Designing a minibinder against a Microbacteriaceae arginase

A phenylalanine at the end of a proline-rich stretch of loop marks this site on an arginase from Microbacteriaceae. Beside it runs a second loop, which mixes small and branched side chains with acidic ones. The binder has 77 residues and faces both loops with two helices.

Target sequence: MTGPVFLVMPQWQGSPSSRAMQLIDGAAAIKEDLPESARREVPVPLEAGDALGTPAARLSSLLRARASALEILRELEGPAITLGGDCASTLPGLERVVERHGAERVAVLWFDAHPDLQHPSTSPSGAVSGMALRHALGDGIDDLAFPDPVGATHVTLVGSRAIDDEEDIELERRALHRIGHIFDATVDVEPDPAPLAAAVRDRLEDLVRDHGVSHVYVHVDLDVLDPSEFAAVHAPVPFGLSVAQLTAAIRAATETVPLAGAAVCEFAPADRAAADEDLPTVLRVLAALTARSRNDGA

Starting binder: SKAKVEMLYKKLKDKQNYMEGLEKIYYDGGLQGDEEFSDFYHFVDSQYKKMRKKIIKKIQELTGKSYEEVIKIHKKY

Structure prediction before any mutation:
Amino acid sequence: MTGPVFLVMPQWQGSPSSRAMQLIDGAAAIKEDLPESARREVPVPLEAGDALGTPAARLSSLLRARASALEILRELEGPAITLGGDCASTLPGLERVVERHGAERVAVLWFDAHPDLQHPSTSPSGAVSGMALRHALGDGIDDLAFPDPVGATHVTLVGSRAIDDEEDIELERRALHRIGHIFDATVDVEPDPAPLAAAVRDRLEDLVRDHGVSHVYVHVDLDVLDPSEFAAVHAPVPFGLSVAQLTAAIRAATETVPLAGAAVCEFAPADRAAADEDLPTVLRVLAALTARSRNDGA
Amino acid sequence: SKAKVEMLYKKLKDKQNYMEGLEKIYYDGGLQGDEEFSDFYHFVDSQYKKMRKKIIKKIQELTGKSYEEVIKIHKKY
């Protein structure tokens, strides 16, 4: 049995950053450490594209990249790990997992400093990376929203730093209240890695028992990590997870429920030295995602 | 629960200590004229204030204590 396929998706068009194209370099750096036989490359458009009359920035290029990714994914027999790219690069892999297994059978772990629940009508930038989970839940821009949505009860946010936002964003707050569970980095995470890992295991066991979940999709935005642990992201948010907390939680998830797919997003090194410095951490995250399949193959 | 409340008080103390150190670097170190460091400091400070407010609110929810009661206990850590 071979391990998972790595889907290299150097998508930058979902990012609000003025340096969004560094995400191309991040995906390329990860790719260099992977065997050619284990990876497939998504032909992401070179052009920024346009919004097609919607509030979503660069929508035309995002739709083309997603369609290309889905063509590849539908030919694969096993799980795929997307190497993004911005956070919207998670969408085709997650959509394929839902197609394959049915939304009721799939738990989603969303490791991210941000919930990615912005609504297109209120997004400051129109950047789809901040709306990725909203569209997976079936809401937002019609062409982006999943036709067969992920169930909000099956979503677990891990490491979010959503401190109460006094002003405002009712649509985001309502969406957040629908989410099945939240391990907030601020109020729900202890310094030692073991408690979070145990809580993730318990949460997935509850979903198996109560909802018949059989598979998990794992979304990892690297900005879930504390900036002292990982620097090569565009939106560093202080007071994040350690690498040990993240990798222990991922291992607990894949030990409890088979991995259906994953994405690792937002690696944005400014130059080659920055890429070399942070790449070992990215490889540790990938090792945690693949640990069960390597052991099962024994 | 009781263990979660204790963890939250410790987190408040640890993050307060971190911010006090950063504040000394910024003000006592004379970095207010450095635009990049000033932007960094103010961003981290704003995130800290949001985090602190959230932790205090959560302690109040779990314990039923007033803001003043929570602050009094926090000072003892």
């Amino acid at each position: 049995m071979t391990g998972p396929v790595f889907l290299v998706m150097p998508q930058w068009q979902g990012s609000p950053s003025s340096r969004a194209m560094q995400l191309i370099d991040g995906a390329a750096a990860i790719k260099e450490d992977l065997p050619e036989s284990a990876r497939r490359e998504v032909p992401v458009p070179l052009e920024a594209g346009d919004a097609l009359g919607t509030p979503a920035a660069r929508l035309s290029s995002l739709l083309r990249a997603r369609a290309s990714a889905l063509e590849i994914l539908r030919e694969l027999e096993g799980p795929a790990i997307t190497l993004g790219g911005d956070c919207a690069s998670t969408l085709p892999g997650l959509e394929r997992v839902v197609e394959r297994h049915g939304a009721e059978r799939v738990a989603v772990l969303w490791f991210d400093a941000h919930p990615d629940l912005q609504h297109p009508s209120t997004s400051p930038s129109g950047a789809v990376s901040g709306m990725a989970l909203r569209h997976a839940l079936g809401d937002g821009i019609d062409d982006l929203a999943f036709p067969d949505p992920v169930g909000a009860t099956h979503v677990t946010l891990v490491g979010s730093r959503a401190i109460d936002d006094e002003e405002d964003i009712e649509l985001e707050r309502r969406a957040l209240h629908r989410i099945g569970h939240i391990f907030d980095a601020t109020v729900d995470v202890e310094p030692d890695p073991a408690p979070l890992a145990a809580a993730v295991r318990d949460r997935l066991e509850d979903l198996v028992r109560d909802h018949g979940v059989s598979h998990v999709y794992v979304h990892v935005d690297l900005d879930v990590l504390d900036p002292s642990e990982f620097a090569a992201v565009h939106a560093p948010v202080p007071f994040g997870l350690s690498v040990a907390q993240l990798t222990a939680a991922i291992r607990a998830a894949t030990e409890t429920v088979p991995l259906a797919g994953a994405a690792v997003c937002e690696f944005a090194p400014a130059d080659r030295a920055a890429a070399d410095e942070d790449l070992p951490t990215v490889l540790r995250v990938l090792a945690a995602l693949t640990a069960r399949s390597r052991n099962d193959g024994a | 629960s009781k263990a979660k409340v204790e963890m939250l008080y410790k987190k408040l103390k640890d993050k307060q200590n971190y911010m006090e150190g950063l504040e000394k670097i910024y003000y006592d170190g004379g970095l207010q004229g450095d635009e990049e460091f000033s932007d960094f400091y103010h961003f981290v400070d704003s995130q800290y204030k949001k985090m602190r407010k959230k932790i205090i609110k959560k302690i109040q929810e779990l314990t039923g204590k007033s803001y003043e009661e929570v602050i009094k206990i926090h000072k003892k850590y």

All structures and outcomes here are computed, so better and worse refer to predictions, not measured affinities. Each step mutates the template, meaning the best binder so far.

Step 1. What does I55R do in helix 2, where the binder's isoleucine rests against target T186? Result: The mutant is predicted to bind worse, and the template stays. Arginine keeps the contact and adds a hydrogen bond to the T186 backbone, while binder M51 reaches target R161. These gains do not explain the outcome, though confining a long, charged side chain may carry a cost.

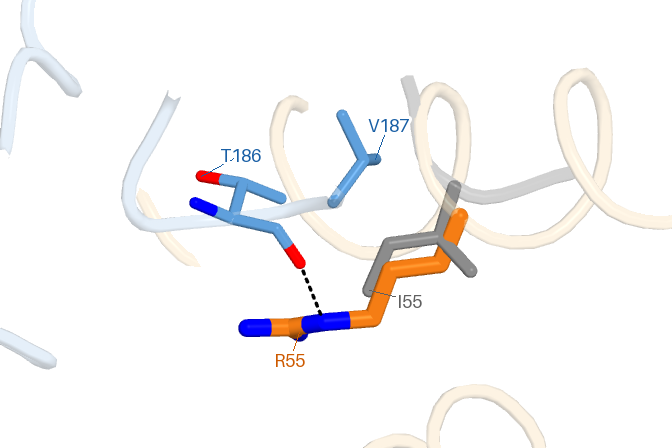
I55R beside target T186 and V187, with the old side chain in gray, the new one in orange and target residues in blue. Only one of the repeated predictions is pictured each time, with dashes for its possible hydrogen bonds; the text follows the consensus of the predictions, so the two can differ.

Step 2. What happens when L8G removes a helix 1 side chain that touches target V187? Result: It is predicted to be severely damaging and is dropped. The binder can no longer be placed reliably on the target. Glycine offers no nonpolar side chain and tends to destabilize helices, and either could be responsible.

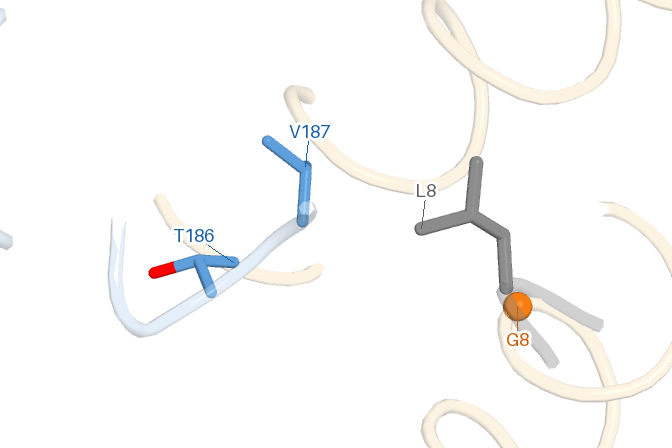
L8G with target T186 and V187.

Step 3. How does Y18M fare in helix 1, next to target F239? Result: This is a poorer predicted binder, so tyrosine stays. Both side chains touch F239, but a flexible methionine may match the phenyl ring less well than another aromatic ring does.

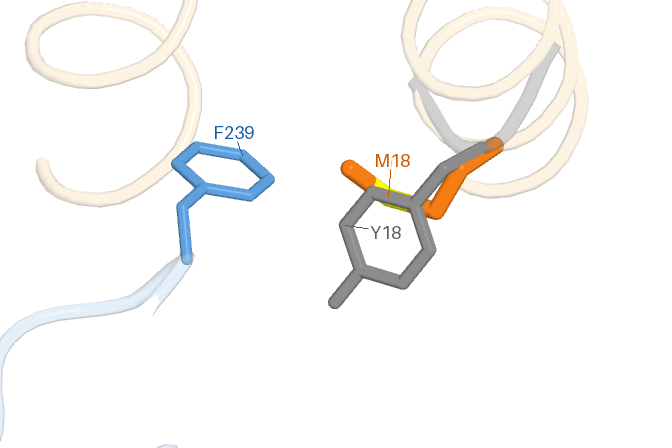
Y18M with target F239.

Step 4. What comes of the helix 2 pair F43W/K50A? Result: The calculation disfavors it, and neither mutation is kept. Tryptophan extends the old contact with target P238 to P236 and V237, while binder position 50 has no lasting contact before or after. Touching more of the loop is evidently not enough, although the two effects cannot be separated.

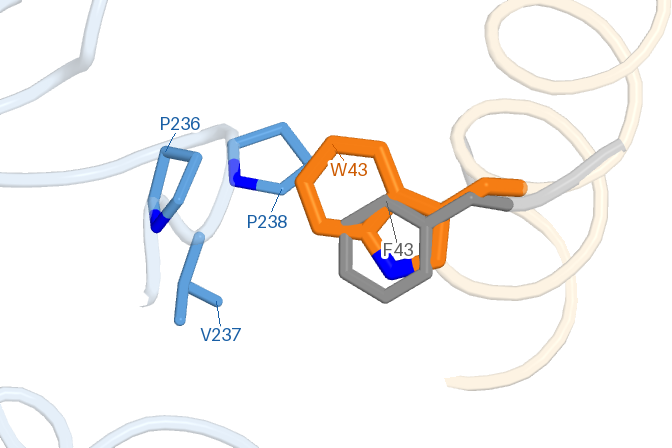
F43W with target P236, V237 and P238.

Step 5. Does K57N, farther along helix 2, make a difference? Result: It is predicted to be tolerated, with no gain, and the template is unchanged. Neither lysine nor asparagine engages the target steadily, which probably explains why the charge matters little.

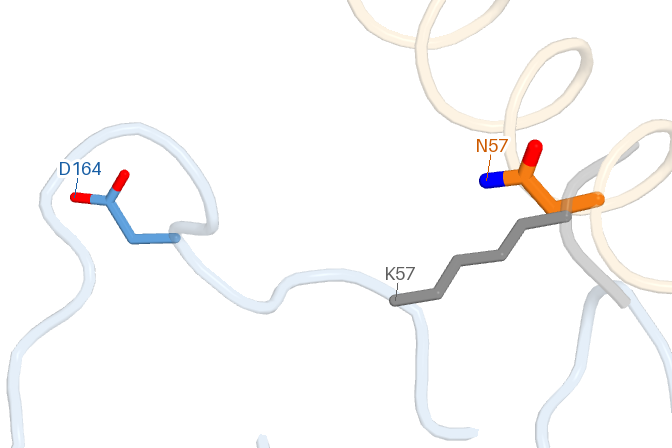
K57N with target D164.

Step 6. What if K54R changes the helix 2 residue that pairs with target D184? Result: Predicted binding is about the same, and lysine is retained. Arginine preserves the salt bridge and the contact with target T186, adding a hydrogen bond there but leaving V187. Either positive side chain seems to serve.

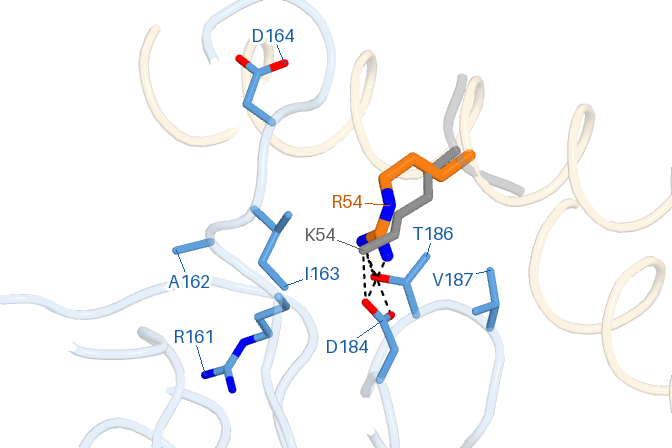
K54R with nearby target residues, including R161, D184, T186 and V187.

Step 7. How does F43Q, which trades a ring for an amide beside target P238, affect the design? Result: It is predicted to bind far better and becomes the template. Glutamine still lies against P238 and also hydrogen bonds to the backbone of target P236. Nearby, binder V44 gains contact with target F239, and binder Q47 touches V237 and bonds to the R161 backbone. An amide probably suits this spot because the loop, despite its nonpolar side chains, offers backbone groups that phenylalanine cannot satisfy.

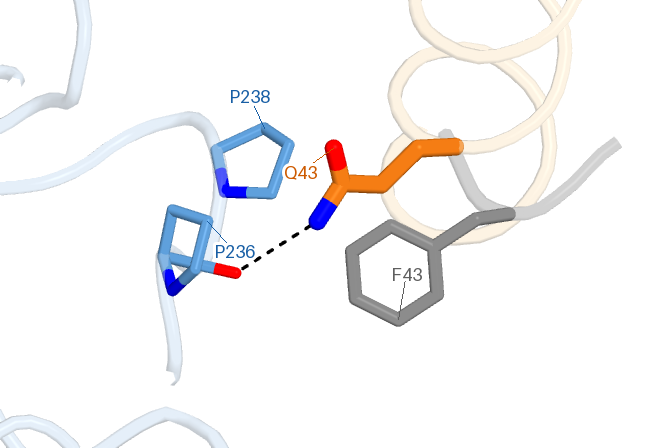
F43Q with target P236 and P238.

Step 8. What is the effect of K58L, where helix 2 meets target V187? Result: The calculation is indifferent, so the mutation is not carried forward. Leucine touches V187 as lysine did, and binder K11 picks up a contact with target T186. The hydrocarbon part of lysine may be all that this valine needs.

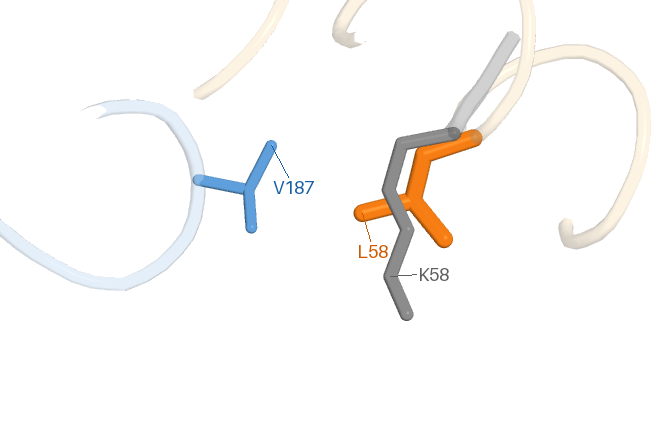
K58L with target V187.

Step 9. What follows when Q47N shortens an amide side chain in helix 2? Result: The mutation is predicted to be advantageous and joins the template. Glutamine bonded to the backbone of target R161 and touched V237, P238 and F239. Asparagine bonds to the P236 backbone instead and stays against V237. The whole binder shifts: its K15 forms a salt bridge with target D226, its M7 reaches P191 and its K11 reaches F239. Meanwhile binder Y18 leaves F239, and Q43 gives up its P236 bond and P238 contact. The benefit may come from this new seating as much as from the local bond.

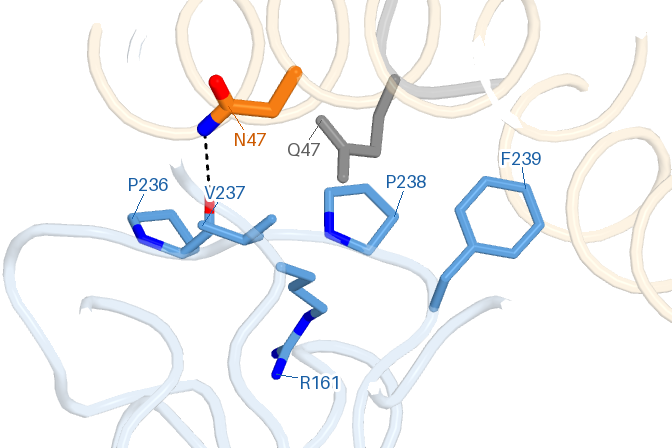
Q47N with target R161 and P236 through F239.

Step 10. How does the design respond to K15Q/M51L, one mutation in each helix? Result: The pair gives a better predicted binder, which becomes the template. Q15 replaces the salt bridge to target D226 with a hydrogen bond, keeps contact with F239, bonds to its backbone and reaches P238. L51 retains methionine's contacts with target R161 and F239 and adds T186. Binder Y18 also meets target P227, and binder N47 meets P238. Both mutations plausibly refine the fit, so neither can take the credit alone.

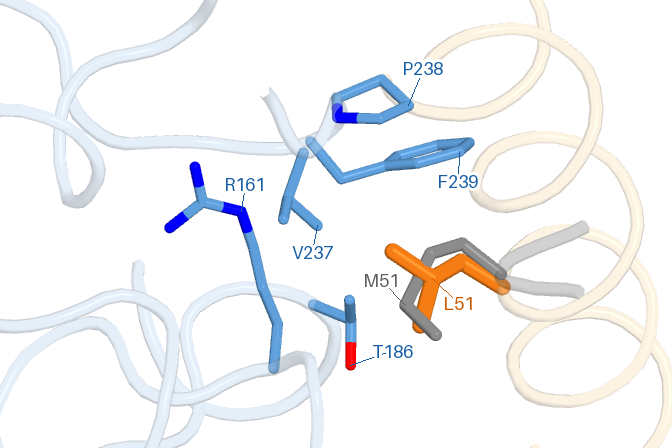
M51L with target R161, T186, V237, P238 and F239.

Step 11. What does E36V/K58R do at two distant points on helix 2? Result: It is strongly disfavored by the calculation and is discarded. Valine loses glutamate's salt bridge to target R19 and its hydrogen bond to Q22. R58 stays on target V187 and gains a salt bridge with D188. Among other changes, binder Q15 loses its hold on target D226 and P238. Removing the glutamate's polar contacts is a likely cause, but this step does not isolate it.

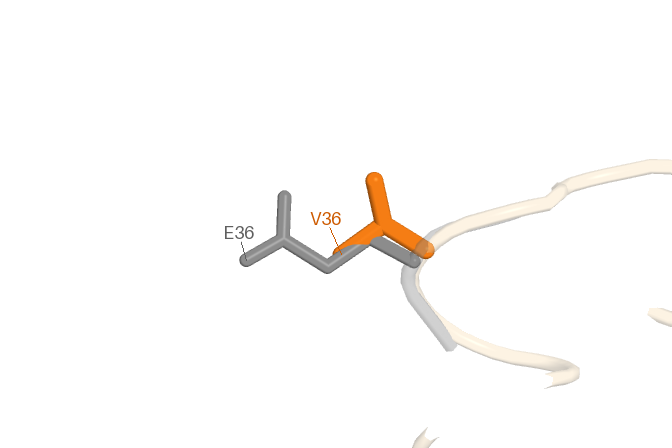
E36V, with the old binder laid onto the new pose and no target residue close enough to be drawn.

Step 12. What happens with M7Y, in helix 1 beside target E190 and P191? Result: The mutant is predicted to bind worse, so methionine remains. Tyrosine keeps both contacts, adds target V189 and hydrogen bonds to Q245, and some contacts appear elsewhere. However, binder L8 leaves V187, binder K11 loses its bond to the V189 backbone, and binder Y18 leaves S228. The ring may push helix 1 out of its previous fit.

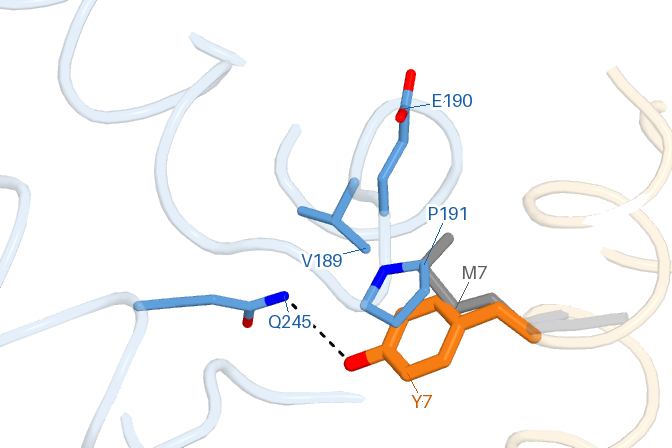
M7Y with target V189, E190, P191 and Q245, the old binder laid onto the new pose.

Step 13. How does V44F fare where helix 2 lies against target P236 and P238? Result: It is a far poorer predicted binder, and valine is kept. Phenylalanine additionally reaches target P227 and V237, but the binder loses the L8 contact with V187, the E36 bond to Q22 and the D39 salt bridge with R19. Extra bulk in the middle of the interface probably disturbs both edges.

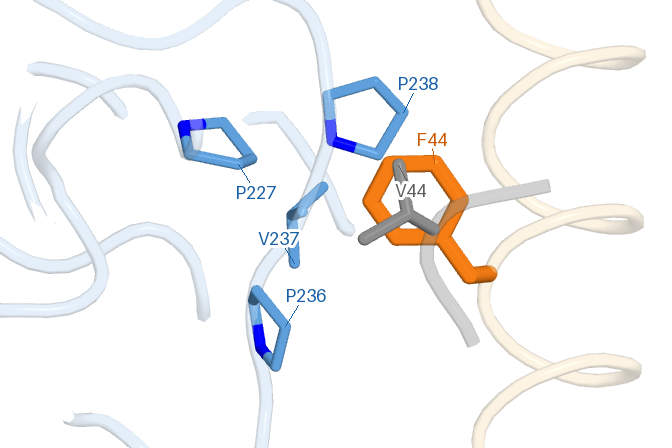
V44F with target P227, P236, V237 and P238.

Step 14. What comes of A3T/Y18F, both in helix 1? Result: The pair is predicted to be tolerated, without improving on the template, and is not adopted. Binder position 3 has no stable contact either way. F18 lies against target P227 and S228 just as tyrosine did, suggesting that the hydroxyl is dispensable.

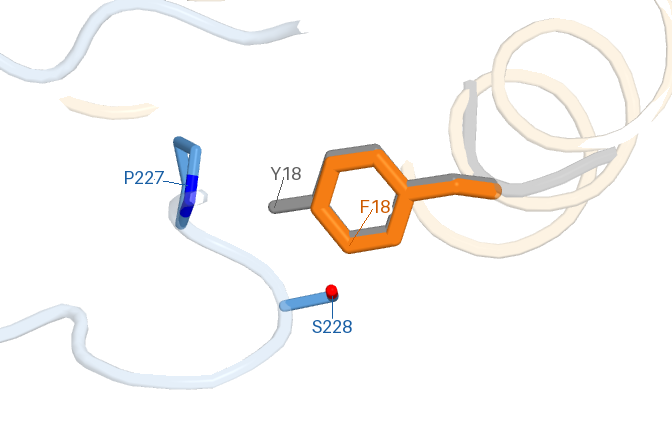
Y18F with target P227 and S228.

Step 15. What about L12D/Y18F, which pairs the same ring change with a new negative charge in helix 1? Result: This combination is predicted to be damaging, and the template stands. F18 keeps the ring's contacts, and binder position 12 only grazes target F239 before and after. Binder Q15 loses its bond to the F239 backbone, L51 leaves target T186, and K54 trades its hydrogen bond to T186 for contact with T186 and V187. Since Y18F was tolerated alongside A3T, suspicion falls on aspartate, a poor helix former placed near a nonpolar ring.

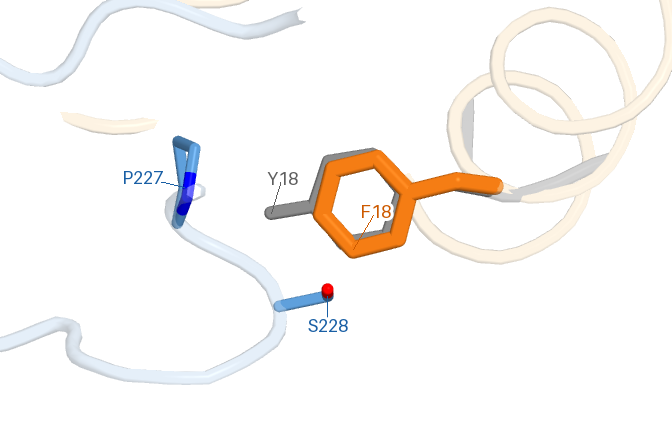
Y18F, from the L12D/Y18F pair, with target P227 and S228.

The best design overall carries K15Q/F43Q/Q47N/M51L. It is predicted to bind far better than the starting binder, and its interface is modelled with confidence.

Final binder: SKAKVEMLYKKLKDQQNYMEGLEKIYYDGGLQGDEEFSDFYHQVDSNYKKLRKKIIKKIQELTGKSYEEVIKIHKKY

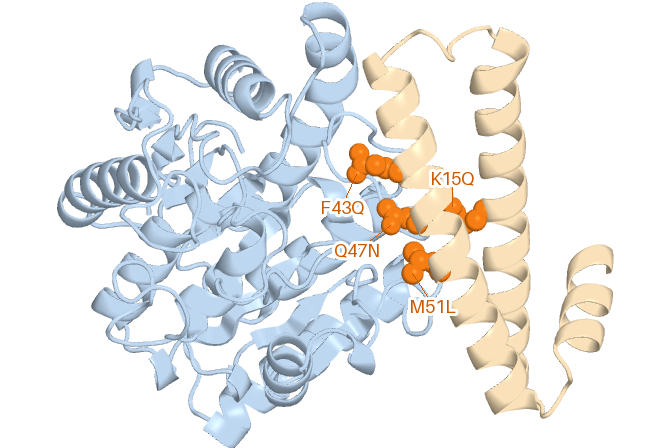
The final complex, with the target in pale blue, the binder in pale orange and side chains that differ from the start as orange spheres.

What does this target want from a binder? Along the target loop from H234 to F239, the predictions favor amides that bond to the backbone: binder Q43 to H234, N47 to P236 and Q15 to F239, the last tested only together with L51. Nonpolar contacts surround them, with a compact V44 against the target's prolines, Y48 and L51 against F239, and aromatic rings at binder positions 18 and 40 against P227.

Along target D184 to P191, the favored design places nonpolar M7, L8 and I55 against the loop, while binder K11 bonds to its backbone. It also pairs opposite charges: binder E36 and D39 with target R19, binder K4 with D188, and lysine or arginine at position 54 with D184. Binder position 57 accepts asparagine, and position 58 accepts leucine.

The predictions argue against large rings at binder positions 7 and 44, glycine at 8, methionine at 18 and arginine at 55. With less certainty, because they were tested in pairs, they also argue against aspartate at 12, valine at 36 and tryptophan at 43. Overall, they favor a side chain that fits the existing interface over one that simply touches more of the target.